Designing a minibinder against a YceI-like protein

The target is a lipid/polyisoprenoid-binding YceI-like domain-containing protein from unclassified Chloroflexota.

Target sequence: MSPTPTPAASSSGTGVTTTSGDWVVSNTSRATAKVREQLVTVNLPSDAVLVAAGASGSFTLSDDGTFSSDSKITFDLTTLSSDQSQRDQFVKMDTLATRQYPTAQLVPTKVSGLSLPLPASGQFTFTLTGNLTIHGTTKVVTFDVTAQRDAGVLTATATANPSLKFEDFGMSAPSVPLRVLSVVDEIRLSVNLVANGPTT

Starting binder sequence: SEEEEKKDVLEFLQNQFEEAYENFKILFKKAGGKSKKEFKKALKEMFKLFEKSYGKYFKKFPELYPIIYKMYEEKLQ

Predicted starting complex, target first:
């Protein structure tokens, strides 16, 4: 019994957007670039592996698979390091010109192939699209992502696919007299992201 | 500042020249080079390559060229 005439507030259920809050990028995140090179002193081609640190930023993912307009992930290119300090110096000074362009910035725009809202825990495989700025040039890039969420920590490995090219970012592949014979115009970029956000 | 940039560029050029010289010595020896005359001739060609490869820095900061040239001259000894 109780003919309550207040059916009121339940009639609008379409198009609900749920934000999971801000995810804050941990400075333990790393960006890795691999570049195929032929060195003067080595008989076979090898990979130069360069790692950037100093990560910062935040992002907010909506249930429609888009990111807030202030979402941004930044890496400090002045931290860039490889197994050879002379390579590091050349890449920072000449290739990337880090004095003028000290950061790499990714503005994520959308995900594809990810079920949302994101469960509080689990592993997810999806595609991320974003605007990557390196060397003062911005390009749309896509990443294949595997991510895990647990207890308010998001960890992810994102791999650019297709790989990047130096020329697309207004750079020249390194040309170093008497050290580097050739460098393939391909940058294989990956990111190991750690971010903190909501537990639920 | 431009003065801080010039200092950084100088250090960069000095380090790049020393690395090029070390690699030059390895390559010269691998090619069977032993003559002092041939060493100096090959080193002059190496320095021409260095000048060309880093020309943009010498154009921006011309006062750095004599410093690097002096390093090269010391290797000719």

All structures and outcomes described here are predictions from a model, and none has been checked by experiment.

In round 1, what does Glu5Ile + Glu19Ile, in the binder's first helix, do to the starting design?

Result: It ranks lower. The isoleucines rest where the glutamates did, position 5 against the target's Arg99 and position 19 against its Gln86. Elsewhere, binder Ser1 and Asn15 lose hydrogen bonds to target Arg99 and Gln89. Hydrocarbon side chains may be a poor match for such polar neighbours. The starting design remains the current lead.

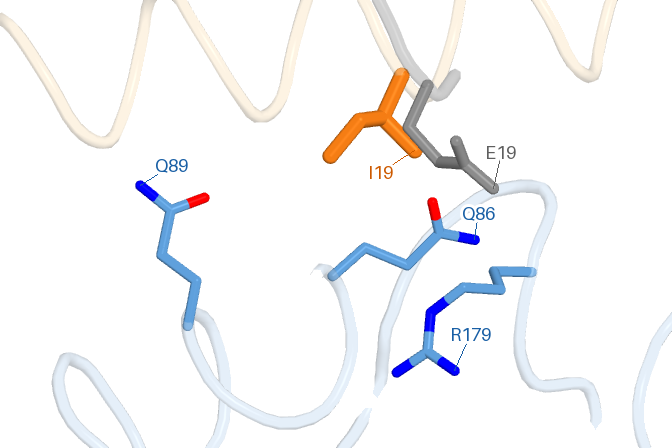
Glu19Ile near target Gln86, Gln89 and Arg179, with the old side chain in gray, the new one in orange and target residues in blue. Dashes in these pictures mark polar contacts in a single prediction; the text goes by what most predictions agree on, which may be fewer bonds.

Round 2 tries Glu5Asp + Gln16Leu + Glu19Arg on the same helix. How does it compare?

Result: The calculation strongly disfavors it. Asp5 forms a salt bridge with target Arg99, but Leu16 gives up glutamine's hydrogen bond to target Gln89 and only grazes Phe90 and Val176. Arg19 still lies against target Gln86, bringing a positive charge near the target's Arg179. Repulsion there is plausible, though the three mutations cannot be judged separately.

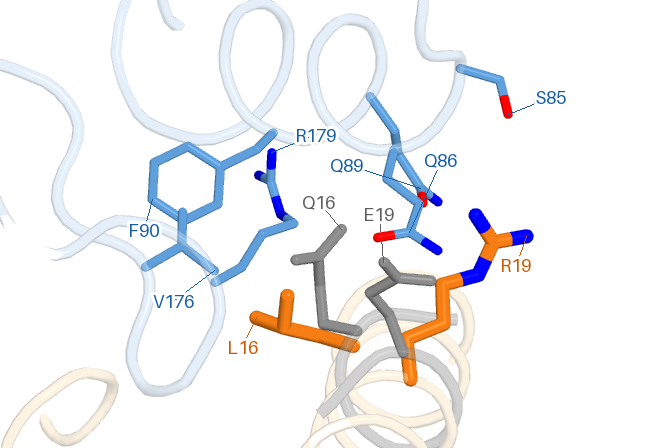
Gln16Leu + Glu19Arg near target Gln86, Gln89, Phe90, Val176 and Arg179.

What happens in round 3, with Asp8Gln + Phe12Trp?

Result: The design ranks far lower. Neutral Gln8 loses the salt bridge that Asp8 makes with target Arg99. Trp12 covers the same helical patch of the target as Phe12 (Gln89, Phe90 and Met93) and reaches Asp94, but binder Asn15 and Tyr57 lose touch with that patch. The missing charge, the bulkier ring or both could be responsible.

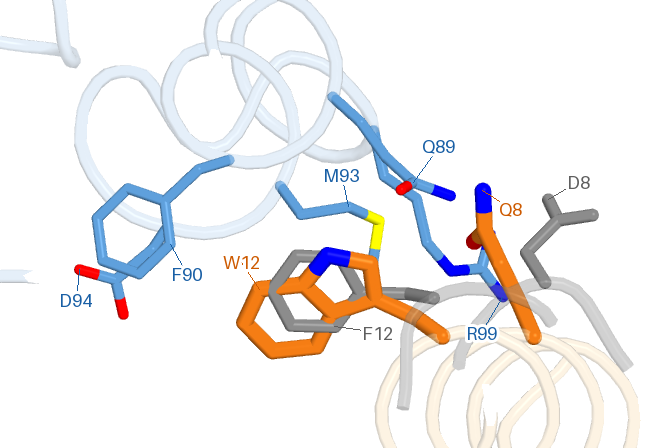
Asp8Gln + Phe12Trp beside target Gln89, Phe90, Met93, Asp94 and Arg99.

Round 4 makes Phe12Tyr alone. What does one added hydroxyl do?

Result: It is predicted to impair binding severely. Tyr12 sits against target Gln89, Phe90 and Met93 just as phenylalanine does, so the contacts do not explain the drop. One possibility is that this largely hydrophobic spot accommodates a polar group poorly.

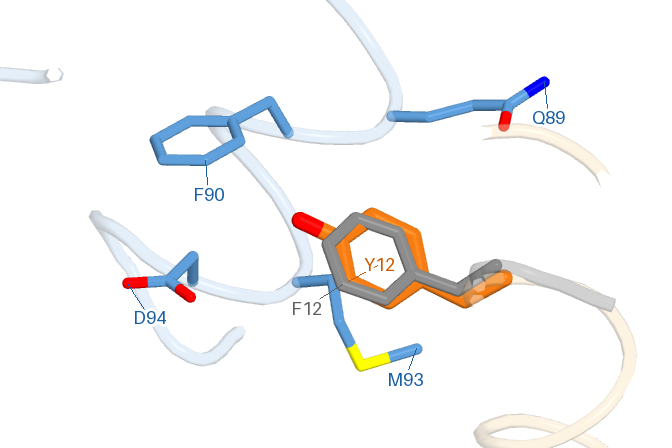
Phe12Tyr with target Gln89, Phe90, Met93 and Asp94.

How does Glu19Asp + Ala20Glu, midway along the first helix, fare in round 5?

Result: The calculation favors it, and it becomes the current lead. The shorter Asp19 stays against target Gln86 and adds a salt bridge to Arg179. Where Ala20 hardly reached the target, Glu20 lies along its Val176 and Leu178. Binder Gln16 also gains hydrogen bonds to target Arg179 and the Gln86 backbone. The pair seems to engage the target's loop around Leu178 more fully, though neither mutation can claim the gain alone.

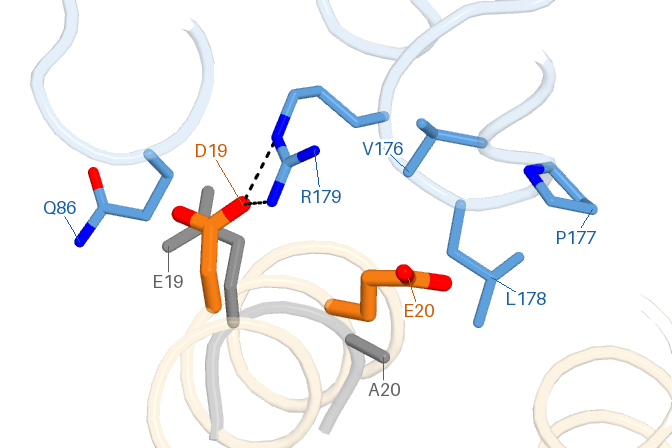
Glu19Asp + Ala20Glu facing target Gln86, Val176, Pro177, Leu178 and Arg179.

In round 6, where does Glu4Val + Asp8Glu + Phe12Val place the design?

Result: It ranks below the current lead. Position 4 remains at the fringe of the interface, and Glu8 preserves the salt bridge to target Arg99. The small Val12 touches target Gln89 and Met93 but no longer reaches Phe90, which binder Gln16 also leaves. Uncovering that aromatic ring is a likely cost.

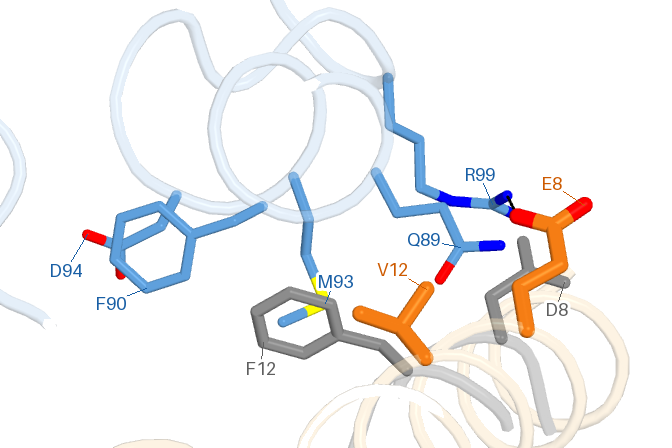
Asp8Glu + Phe12Val near target Gln89, Phe90, Met93 and Arg99.

Round 7 combines Gln16Met + Glu20Met with Ala42Leu in the second helix. What follows?

Result: Binding is predicted to improve, and all three mutations enter the current lead. Met16 trades glutamine's hydrogen bonds for packing against target Gln86, Gln89 and Phe90. Met20 settles on target Pro177 and Leu178, and binder Tyr54 regains a contact with Pro177. Flexible, nonpolar methionines plausibly suit these surfaces. Position 42 has no lasting target contact before or after, so its contribution is unknown.

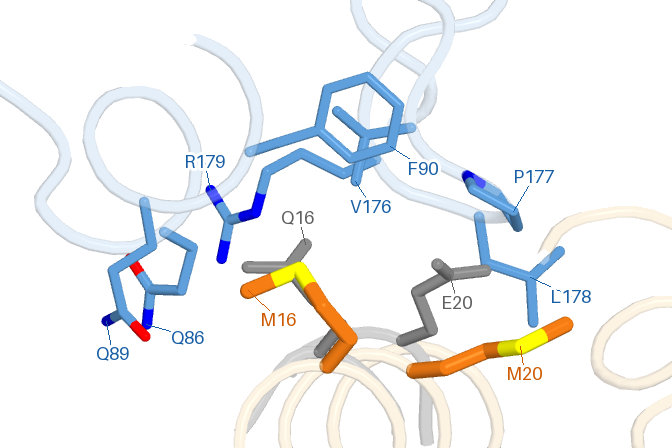
Gln16Met + Glu20Met with target Gln86, Gln89, Phe90, Pro177 and Leu178.

What does the model make of Asn23Gln + Tyr57Leu, one mutation in each helix, in round 8?

Result: This design is much less likely to bind, by the model. Gln23 still touches target Leu178 but loses asparagine's hydrogen bond to its backbone. Tyr57 rests on target Met93 and Asp94 and hydrogen-bonds to the latter, whereas Leu57 merely brushes Met93. The salt bridge from binder Lys56 to Asp94 disappears too. Both sites appear to give up contacts with nothing in return.

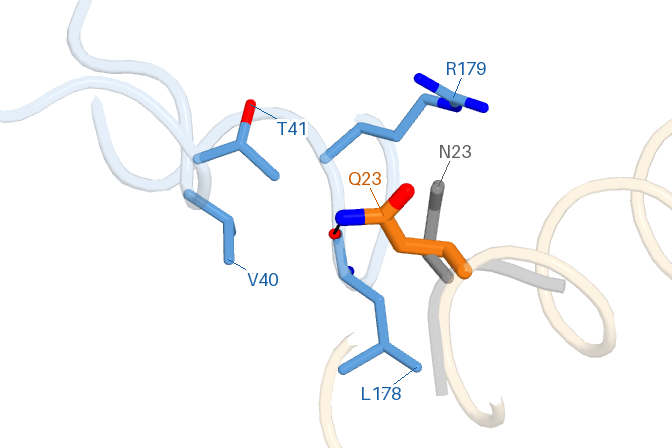
Asn23Gln near target Val40, Thr41, Leu178 and Arg179.

Round 9 changes only one residue, with Asn23Ile. How does it rank?

Result: It ranks higher and takes over as the current lead. Ile23 also forgoes the backbone hydrogen bond, but it packs against both Leu178 and Arg179 of the target, and binder Leu27 now meets Leu178 as well. The hydrogen bond is therefore dispensable, apparently when compact hydrophobic packing replaces it.

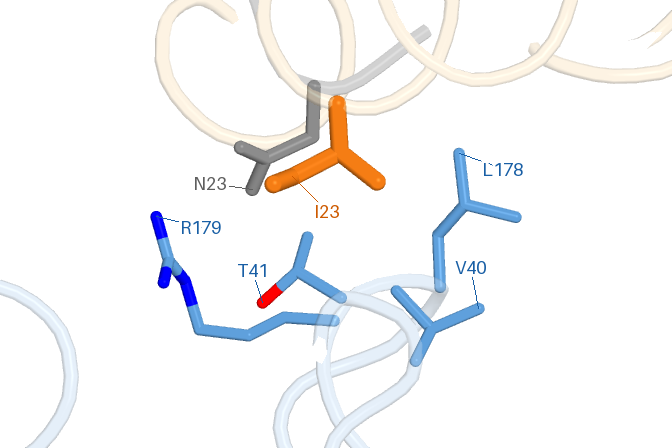
Asn23Ile beside target Val40, Thr41, Leu178 and Arg179.

In round 10, what comes of Ile23Tyr + Leu27Asn, a helical turn apart?

Result: The pair is heavily disfavored. Tyr23 keeps the contacts with target Leu178 and Arg179 and extends to Thr41. Asn27, however, makes no stable contact, where Leu27 lay against the target's Val40 and Leu178. Losing that hydrophobic cover may be the problem, although the large ring at 23 could also contribute.

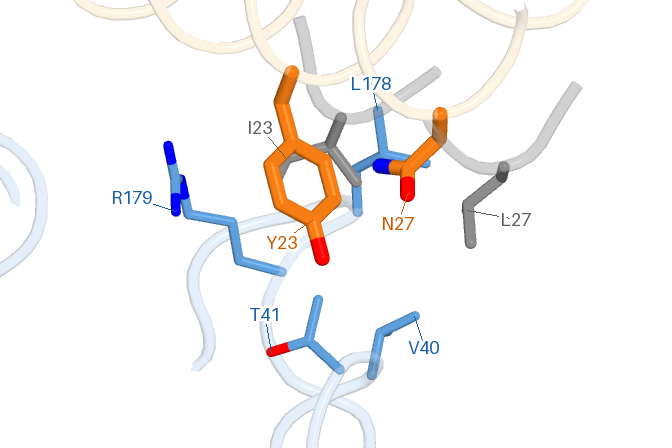
Ile23Tyr + Leu27Asn near target Val40, Thr41, Leu178 and Arg179.

What is the effect of Phe12Met + Asp19Gln in round 11?

Result: The model predicts a large loss of binding. Met12 touches the same target residues as Phe12, but without a flat, rigid ring. Gln19 hydrogen-bonds to target Gln86 and Arg179, yet has no charge to sustain the salt bridge of Asp19. Binder Ile23 also slips off Arg179. Similar partners evidently need not mean equally good chemistry, though either mutation could dominate.

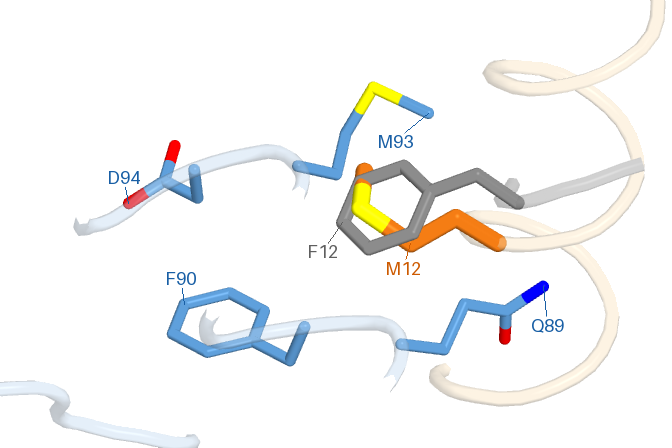
Phe12Met with target Gln89, Phe90, Met93 and Asp94.

Round 12 brings Glu4Tyr + Glu5Asp + Phe12Tyr to the start of the first helix. How does the design respond?

Result: It ranks lower. Unlike the peripheral Glu4, Tyr4 packs on target Met93 and Arg99 and makes hydrogen bonds involving Lys92, Thr98 and Arg99. Tyr12 now hydrogen-bonds to target Asp94. Meanwhile, Asp5 scarcely reaches Arg99, and binder Ser1 loses its bond to that residue. The new contacts do not make a better design, perhaps because they cannot offset the cost of Phe12Tyr seen in round 4.

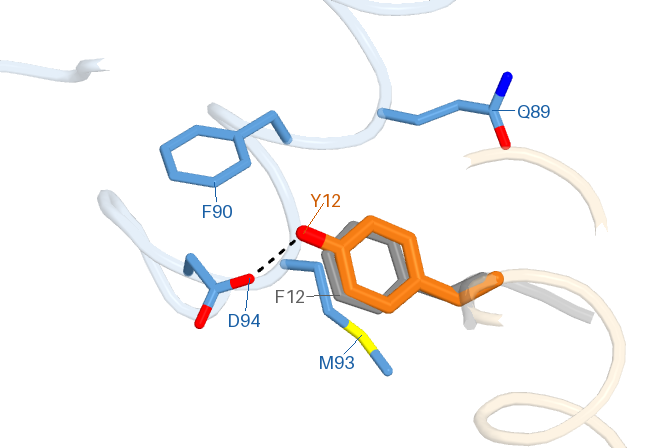
Phe12Tyr near target Gln89, Phe90, Met93 and Asp94.

In round 13, what does the charge reversal Lys40Glu in the binder's second helix do?

Result: The ranking is essentially unchanged, and the current lead stays. Neither side chain makes a persistent contact with the target, which probably explains why the charge matters so little.

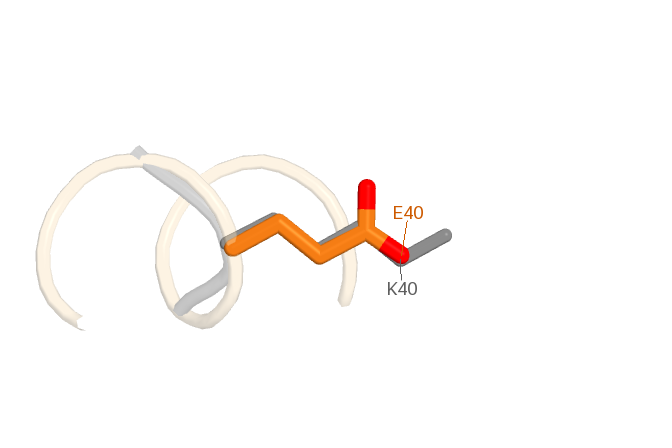
Lys40Glu, with no target residue close enough to be drawn.

How does Tyr54Arg, also in the second helix, perform in round 14?

Result: It falls far below the current lead. Tyr54 spans target Phe90 and Pro177. Arg54 keeps Phe90 and hydrogen-bonds to the backbone of target Ser175, but leaves Pro177. Binder Val9 and Met16 lose some packing as well. A charged, flexible chain seems a poor substitute for a ring between these nonpolar residues.

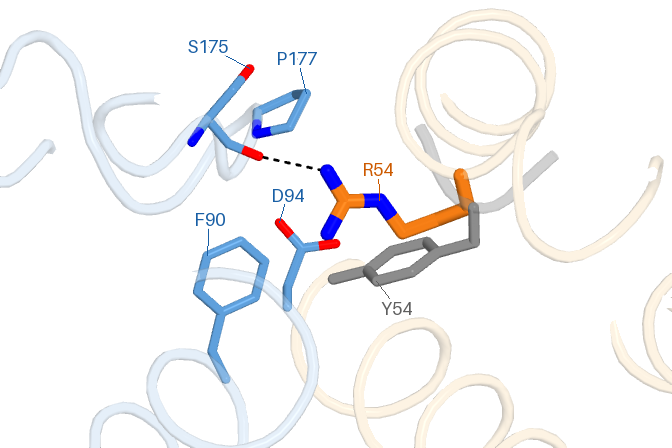
Tyr54Arg among target Phe90, Asp94, Ser175 and Pro177.

Round 15 makes Asp8Glu by itself. What does the extra length change?

Result: The calculation has no real preference, so Asp8 is retained. Both acids form the salt bridge with target Arg99, suggesting that either length will serve. This also points to the valines, rather than Glu8, as the likelier trouble in round 6.

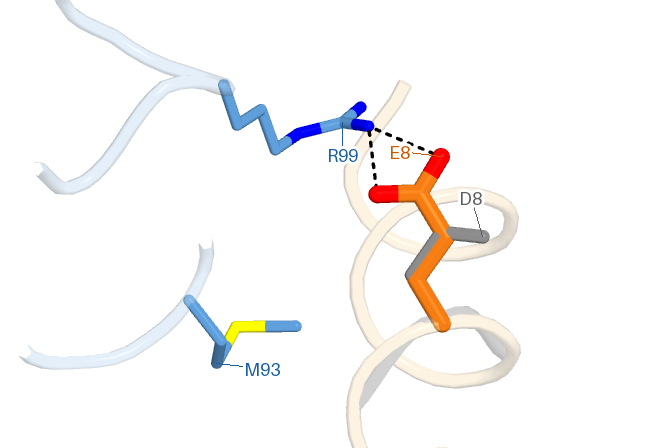
Asp8Glu beside target Met93 and Arg99.

What happens with Asp19Pro in round 16?

Result: It is predicted to impair binding. Pro19 still touches target Gln86 but loses both the hydrogen bond to it and the salt bridge to Arg179. Proline also lacks the backbone NH that a helix relies on, so it may strain the binder itself.

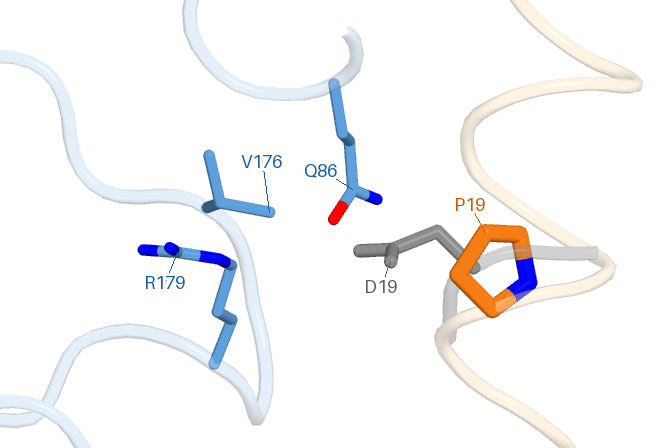
Asp19Pro near target Gln86, Val176 and Arg179.

The best design overall is the lead from round 9, which carries Gln16Met + Glu19Asp + Ala20Met + Asn23Ile + Ala42Leu. It ranks far above the starting design, and the model is confident in its interface.

Final binder sequence: SEEEEKKDVLEFLQNMFEDMYEIFKILFKKAGGKSKKEFKKLLKEMFKLFEKSYGKYFKKFPELYPIIYKMYEEKLQ

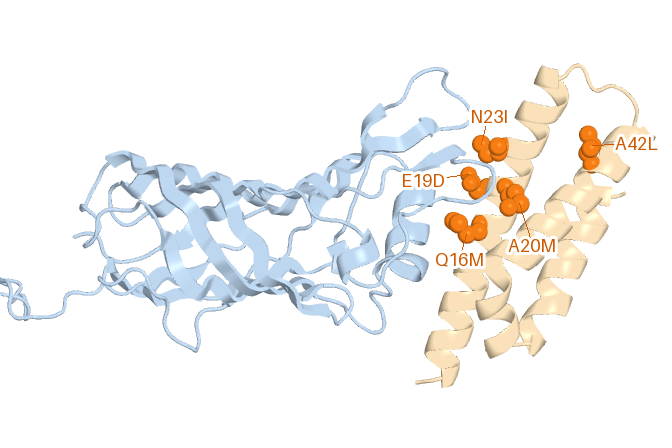
The final complex, with the target in pale blue, the binder in pale orange and side chains that differ from the start as orange spheres.

For this target, the predictions favor a nonpolar core with charged partners around it. On the target's Phe90 and Met93 patch, they favor phenylalanine at binder position 12, with Met16 alongside and Tyr54 bridging to Pro177. Around the target's Pro177, Leu178 and Val40, they favor aliphatic side chains, namely Met20, Ile23 and Leu27. The evidence is most direct for Phe12, Ile23 and Tyr54, each compared through a single mutation.

At the edges, the favored design pairs an acid at binder position 8 with target Arg99, Asp19 with target Gln86 and Arg179, and Lys56 and Tyr57 with target Asp94. The calculation advises against tyrosine at 12, arginine at 54 and proline at 19. On the weaker evidence of combined mutations, it also discourages other replacements for Phe12, removing the negative charge at 8 or 19, a small polar residue at 27 and leucine at 57. Additional hydrogen bonds alone are no assurance of better predicted binding.